Biochemist: The target is holo-[acyl-carrier-protein] synthase.

Target sequence: MIIGTGIDLVDIPRFERTMTRTPRLRERLFAESERTLRLPSLAARYAAKEALIKALGGSDGVHWTEIEIASEPSGKPHFVLSGSTATVVEERGIVTLHLTLTHDAGLAAAFVVAEGAPL

Starting minibinder: GESDKKLAEIFKNPKLAEELLKKLKAGHKAAKGMSVEAKFEVLKKVFKEFFKKNGLEEYEKYI

The two are predicted to dock like this:
């Protein structure tokens, strides 16, 4: 059962300017494990978090630093959720979050599918 | 709803998702030097054409 979908696109040069102008955003938006990543990689994670929030239909109970994007040994990205954000996802009946993520050619893009149990 | 089911068919299909990403990257690259607002108008057109080709008559998600 599809509960929601989300997509977000980020212009990497604009993201880099924003992060340079407002350094505090790094701490506000990214988990401690993510904060040392290079700016194009952070842009991709920003896109992933925005896409997740869109797939959830809103941000009530969602905190950005509770959304972590990790990589499998294969390099495939996936969400690691904690705190109230994990609770929100569980309460919506979401069993699987599908994430497609890329950053290339000055564009970061993320697609998210929130899927519940089979009918 | 129905839009989410159709978007999920694309996003979960590695071939379709990769094709869409390639078109978005090409559009963004071709729009290099434009304002960010103009770049995203190009990307909206890419989405519209891709979703129309894949059975979505109107795309209501915005970048």
């Amino acid at each position: 059962m599809i509960i929601g979908t989300g997509i977000d696109l980020v212009d990497i040069p604009r993201f880099e300017r924003t992060m340079t102008r407002t350094p505090r955003l790094r701490e506000r938006l990214f988990a401690e494990s993510e904060r040392t990543l290079r700016l194009p990689s952070l842009a991709a994670r920003y896109a992933a978090k925005e896409a997740l929030i869109k797939a959830l239909g809103g941000s009530d109970g969602v905190h950005w630093t509770e959304i972590e994007i990790a990589s499998e040994p294969s390099g495939k990205p996936h969400f690691v959720l904690s705190g109230s954000t994990a609770t929100v996802v569980e309460e919506r009946g979401i069993v699987t979050l599908h994430l497609t993520l890329t950053h290339d050619a000055g564009l970061a893009a993320a697609f998210v599918v929130a899927e519940g149990a089979p009918l | 709803g129905e839009s989410d089911k159709k978007l999920a068919e694309i996003f979960k299909n590695p071939k379709l998702a990769e094709e869409l990403l390639k078109k978005l990257k090409a559009g963004h690259k071709a729009a290099k030097g434009m304002s960010v607002e103009a770049k995203f108008e190009v990307l909206k057109k890419v989405f519209k054409e891709f979703f129309k080709k894949n059975g979505l008559e109107e795309y209501e998600k915005y970048i």

Structural biologist: Every structure and binding outcome here is computed, with no measurements behind it.

Biochemist: Would the binder mutation K25->T likely compromise its hold on the target?

Structural biologist: Yes, likely severely. On helix 2, K25 hydrogen-bonds to target T102 and rests against D104. The shorter threonine keeps only D104, and binder D4 also loses its hydrogen bonding to target T5. Reach may matter here.

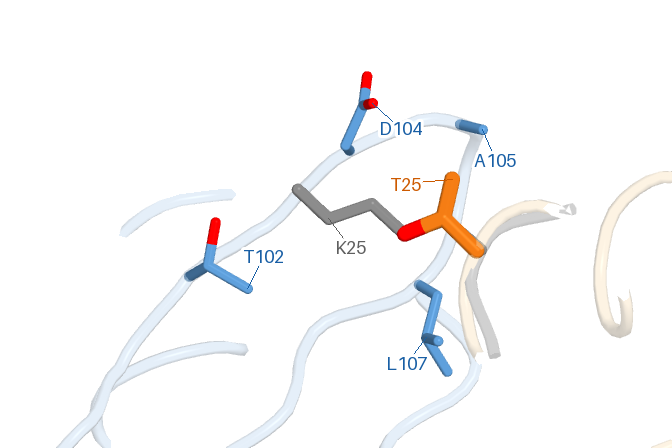
K25->T near target T102 and D104, with the old side chain gray, the new one orange and target residues blue. These views use one predicted model apiece and draw its polar contacts as dashes; a bond that most other predictions lack is treated as absent in the text.

Biochemist: What's the likely effect of L43->F?

Structural biologist: Likely a large loss in binding. This helix 3 leucine sits against target L9. Phenylalanine yields no reliable placement of the binder, so crowding is only a guess.

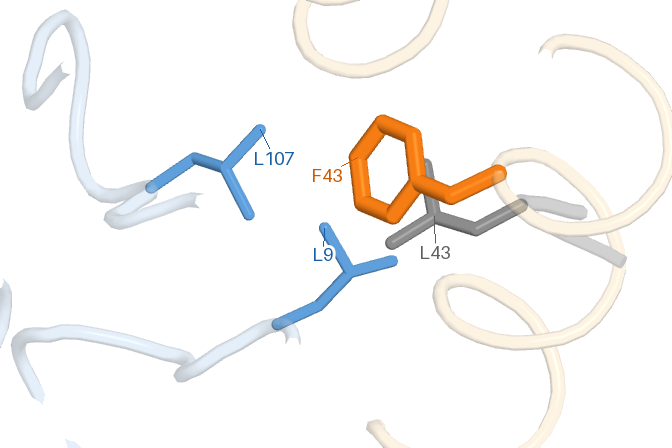
L43->F beside target L9 and L107.

Biochemist: True or false: K12->R would cost some binding.

Structural biologist: True, a heavy loss is predicted. Both side chains form a salt bridge from helix 1 to target E115, but only lysine also lies against H98 and V113. Binder D4 again loses its bonds to target T5. Charge alone seems insufficient.

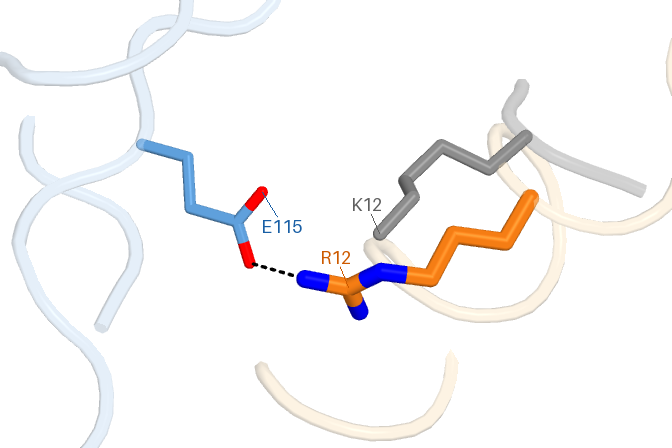
K12->R beside target E115.

Biochemist: What happens to binding in the L24->F variant?

Structural biologist: It likely drops sharply. From helix 2, leucine contacts the hydrophobic target residues L9 and F111. A rigid ring may not fit there, but there is no trustworthy pose to check.

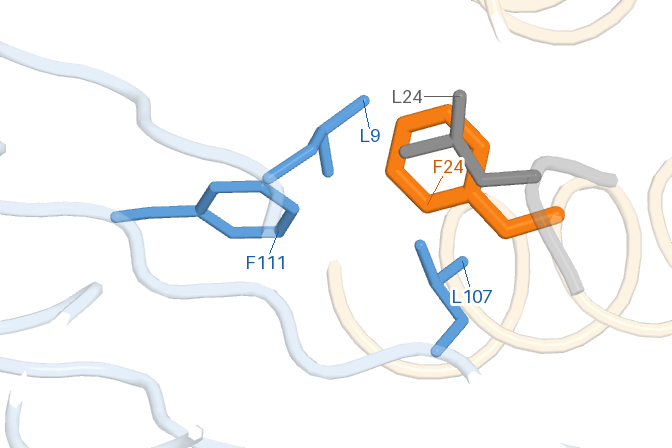
L24->F among target L9, L107 and F111.

Biochemist: Would E37->D compromise the hold?

Structural biologist: Unlikely; it probably stays the same. Either acid on helix 3 only grazes target R14, so shortening it has little to disturb. The starting design remains the running best.

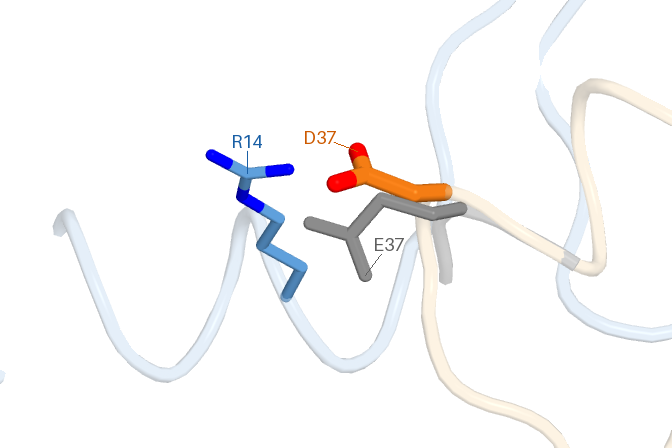
E37->D near target R14.

Biochemist: What's the likely effect of V36->D?

Structural biologist: Likely a loss in binding. This helix 3 valine leans on target D11 and R14. Aspartate forms salt bridges with target R14 and R17, but brings its negative charge close to D11, and that repulsion may outweigh them.

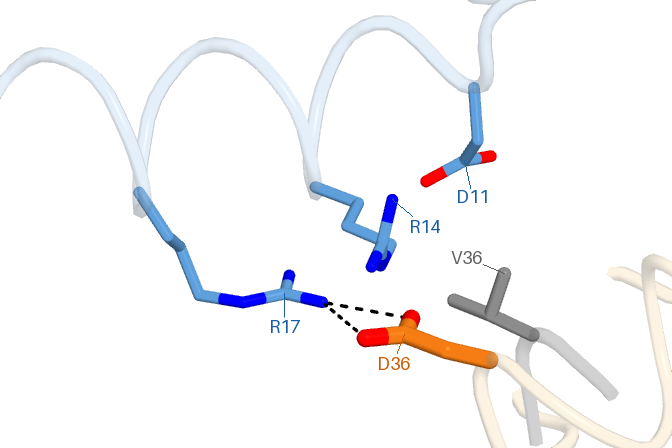
V36->D with target D11, R14 and R17.

Biochemist: True or false: H28->M would cost some binding.

Structural biologist: False; predicted binding improves, making this the running best. On helix 2, histidine hydrogen-bonds to target D11 and the A105 backbone, and touches G106 and L107. Methionine gives up those bonds and nestles against target T102, H103, D104, L107, A108 and A109. Its flexible, nonpolar chain probably fills that space better.

The binder also shifts, bringing its D4 and L7 onto target I2, and L7 onto V113. D4 loses its bonds to target T5 here too, so they seem dispensable.

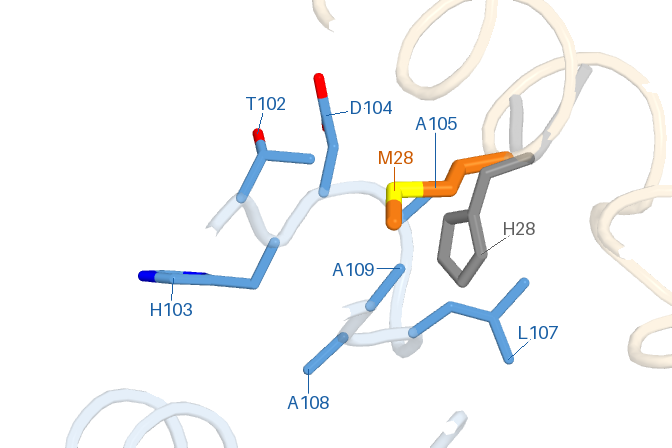
H28->M among target T102, H103, D104, L107 and A109.

Biochemist: With M28 in place, what happens to binding in the V36->T variant?

Structural biologist: It likely stays put. Threonine, shaped much like valine, keeps target D11 while letting go of R14. The mutation isn't carried forward.

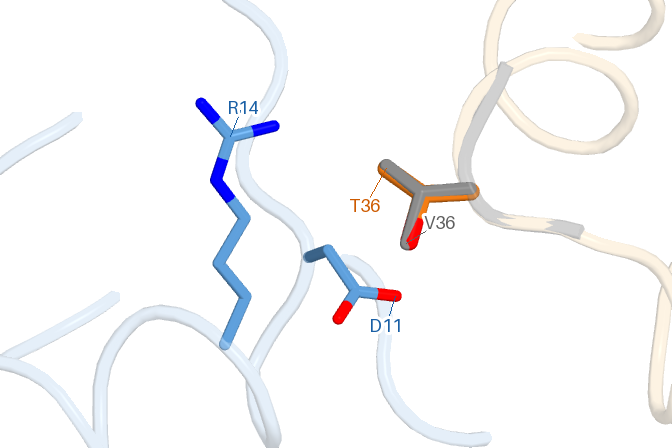
V36->T beside target D11 and R14.

Biochemist: Would M28->N compromise the hold?

Structural biologist: Yes, likely badly. Asparagine hydrogen-bonds to the target's A105 backbone, but of methionine's partners it keeps only L107. Binder K29 also loses its salt bridge to target D104. A short polar group apparently can't replace the broad packing.

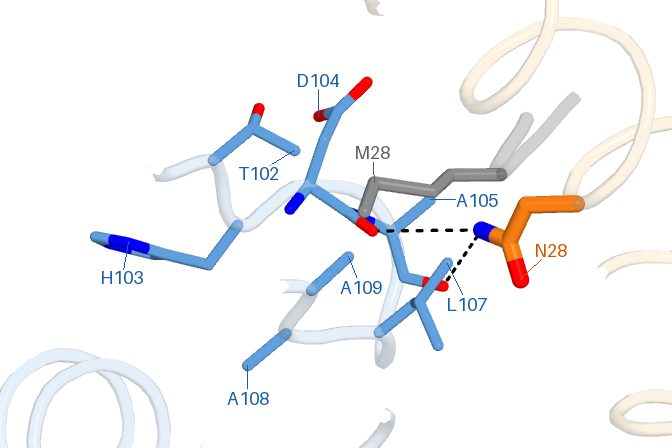
M28->N with target T102, D104, A105 and L107.

Biochemist: What's the likely effect of L43->F on this running best?

Structural biologist: Again, likely a large loss. The ring keeps target L9 and trades L107 for I7 and A109. Meanwhile binder F40 comes off target V10 and D11, and binder V36 off R14, suggesting that the bulk pries helix 3 away.

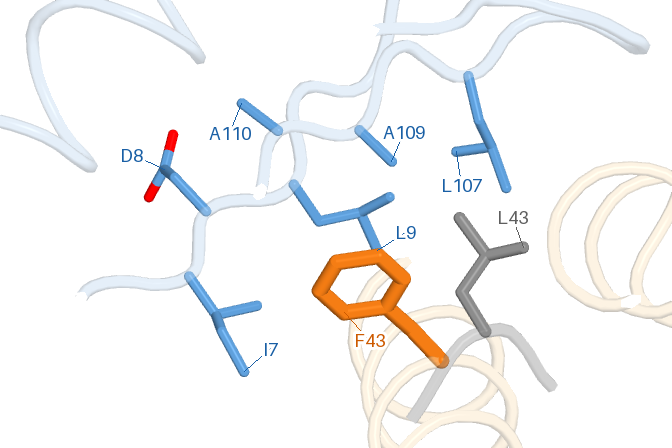
L43->F among target I7, L9, L107 and A109.

Biochemist: True or false: M28->F would cost some binding.

Structural biologist: True, and the predicted cost is large. Phenylalanine touches the same target residues as methionine, so those contacts don't explain it. Binder K29 loses target D104 and binder K44 loses L9, perhaps because the stiff ring disturbs how the binder sits.

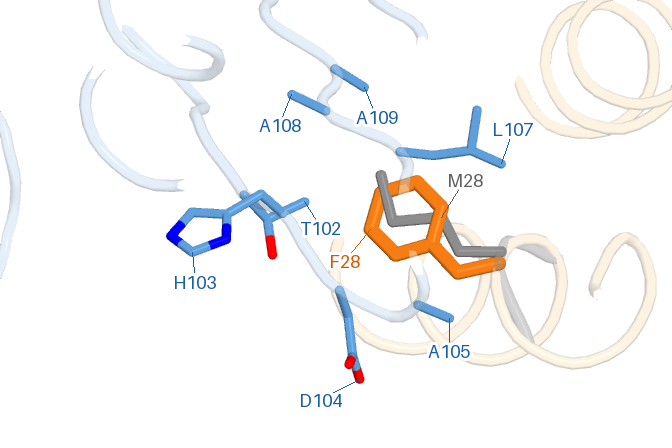
M28->F among target T102, D104, L107 and A109.

Biochemist: What happens to binding in the Y59->F variant?

Structural biologist: It likely holds steady. Either ring on helix 4 rests on target T5, so the hydroxyl seems to add little. The running best keeps tyrosine.

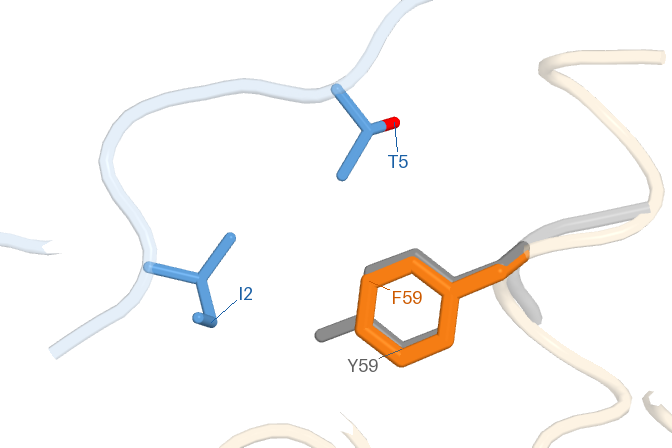
Y59->F near target I2 and T5.

Biochemist: Would V36->Q compromise the hold?

Structural biologist: Yes, it likely weakens. Glutamine keeps target D11 and loses R14. Threonine does the same harmlessly, so the cause may instead be glutamine's greater length and flexibility.

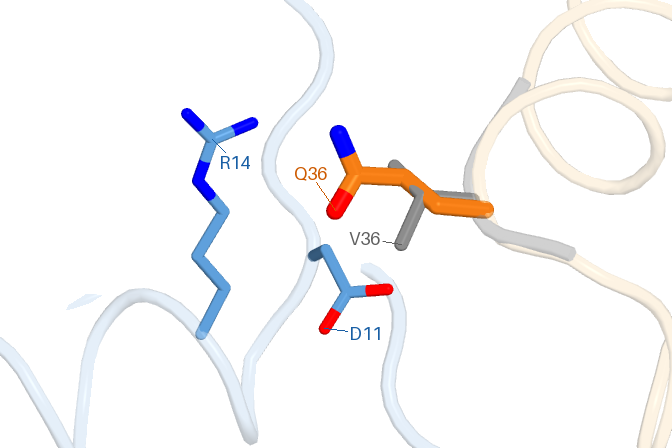
V36->Q beside target D11 and R14.

Biochemist: What's the likely effect of A8->L?

Structural biologist: Likely a gain in binding. In the running best, this helix 1 alanine only brushes target E115. Leucine reaches both I2 and E115, and binder F11 picks up target L99. The larger nonpolar side chain plausibly fills an empty space. This becomes the running best.

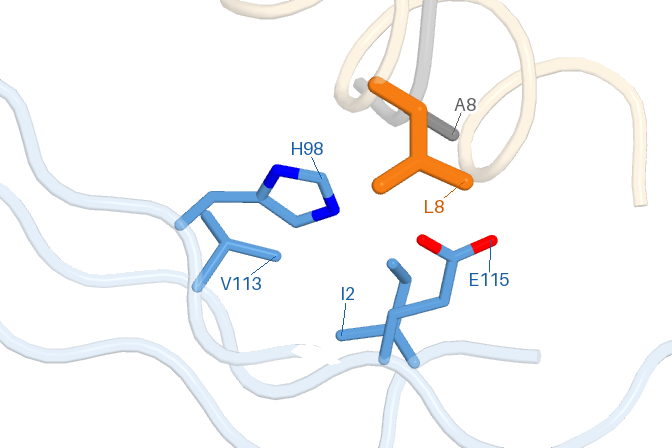
A8->L with target I2, H98, V113 and E115.

Biochemist: True or false: adding K29->R would cost some binding.

Structural biologist: False; binding is expected to be retained. Arginine preserves the packing and salt bridge from helix 2 to target D104, so either positive side chain seems to serve. Lysine stays.

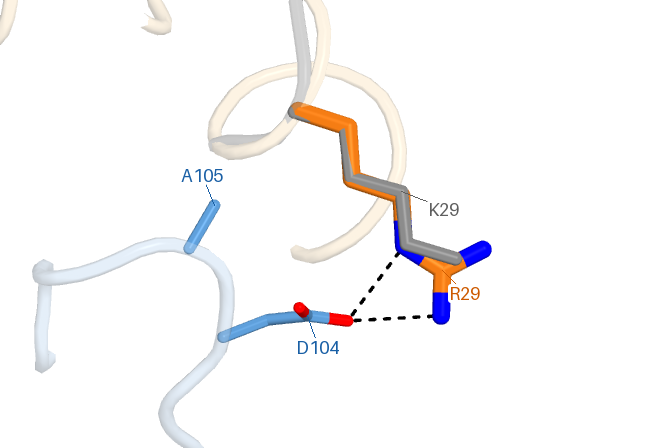
K29->R beside target D104 and A105.

Biochemist: What happens to binding with V36->T in this round, with binder L8 present?

Structural biologist: It likely stays about the same. Threonine hydrogen-bonds to target D11 this time but gives up R14, perhaps an even trade. Valine remains.

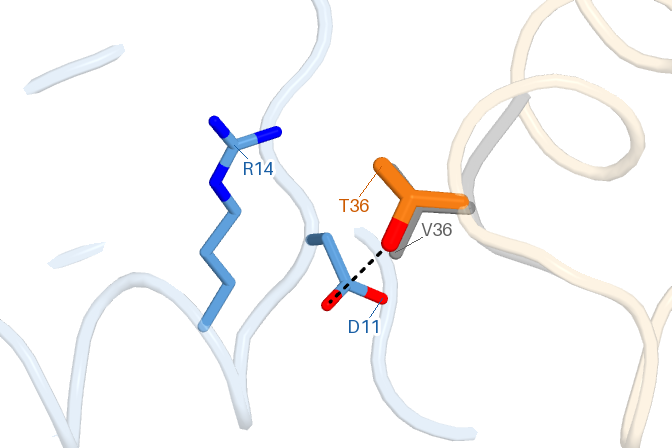
V36->T with target D11 and R14.

Biochemist: Would V36->H compromise the hold?

Structural biologist: Yes, likely by a lot. Where valine sits against target D11 and R14, histidine only skims them and L9. Although some contacts form elsewhere, binder M28 loses target T102, A108 and A109. The ring may be too big, unsettling the methionine's fit.

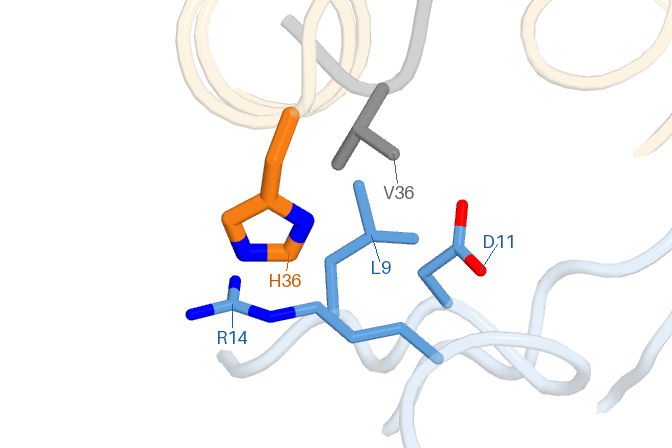
V36->H near target L9, D11 and R14.

Biochemist: What's the likely effect of K44->W?

Structural biologist: Likely no real change. From helix 3, lysine contacts target L9. Tryptophan adds I7, but binder Y62 loses target T5, possibly cancelling the benefit. The mutation isn't kept.

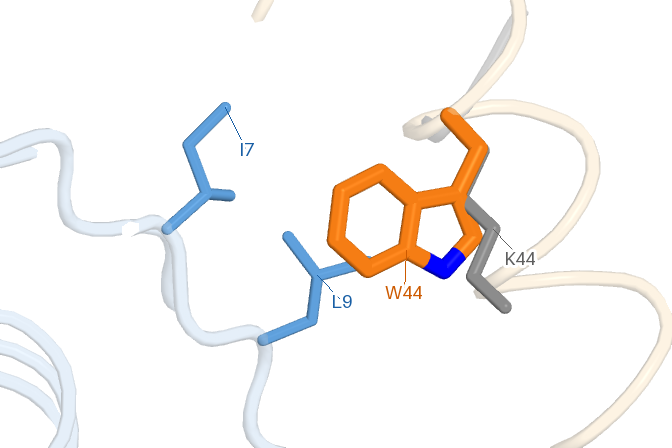
K44->W beside target I7 and L9.

Biochemist: Which design is best overall?

Structural biologist: The one carrying H28->M and A8->L, predicted to bind far better than the start.

Its sequence: GESDKKLLEIFKNPKLAEELLKKLKAGMKAAKGMSVEAKFEVLKKVFKEFFKKNGLEEYEKYI

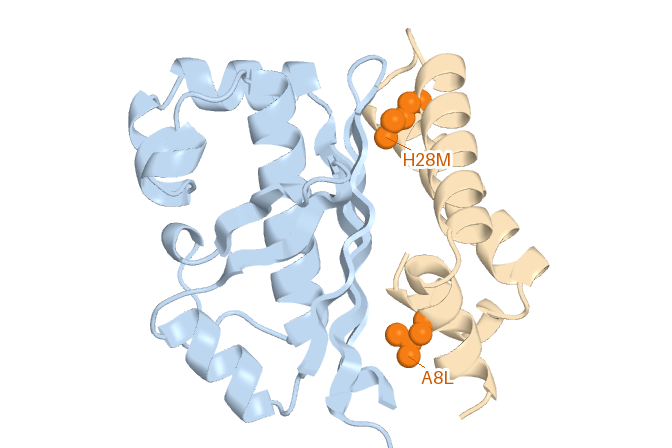
The final complex, with the target pale blue, the binder pale orange, and the A8->L and H28->M side chains as orange spheres.

Biochemist: What does this target want from a binder?

Structural biologist: The predictions favor well-fitted nonpolar side chains across its strands. Binder L7, L8 and F11 cover the region around target I2, L99 and V113, while L20, F47 and F51 meet target F111. Binder L21 and L24 rest on target T102, and F40 and L43 on target L9 and L107. Salt bridges join binder K12, K29 and K39 to target E115, D104 and D11, respectively.

Among the residues tried, the predictions prefer flexible methionine at binder position 28, leucine at 8, lysine at 12 and 25, and small, branched, uncharged valine or threonine at 36. Positions 29, 37, 44 and 59 tolerate the mutations made there. They argue against phenylalanine at 24, 28 or 43, a short polar residue at 28, and anything long, bulky or negative at 36, beside target D11.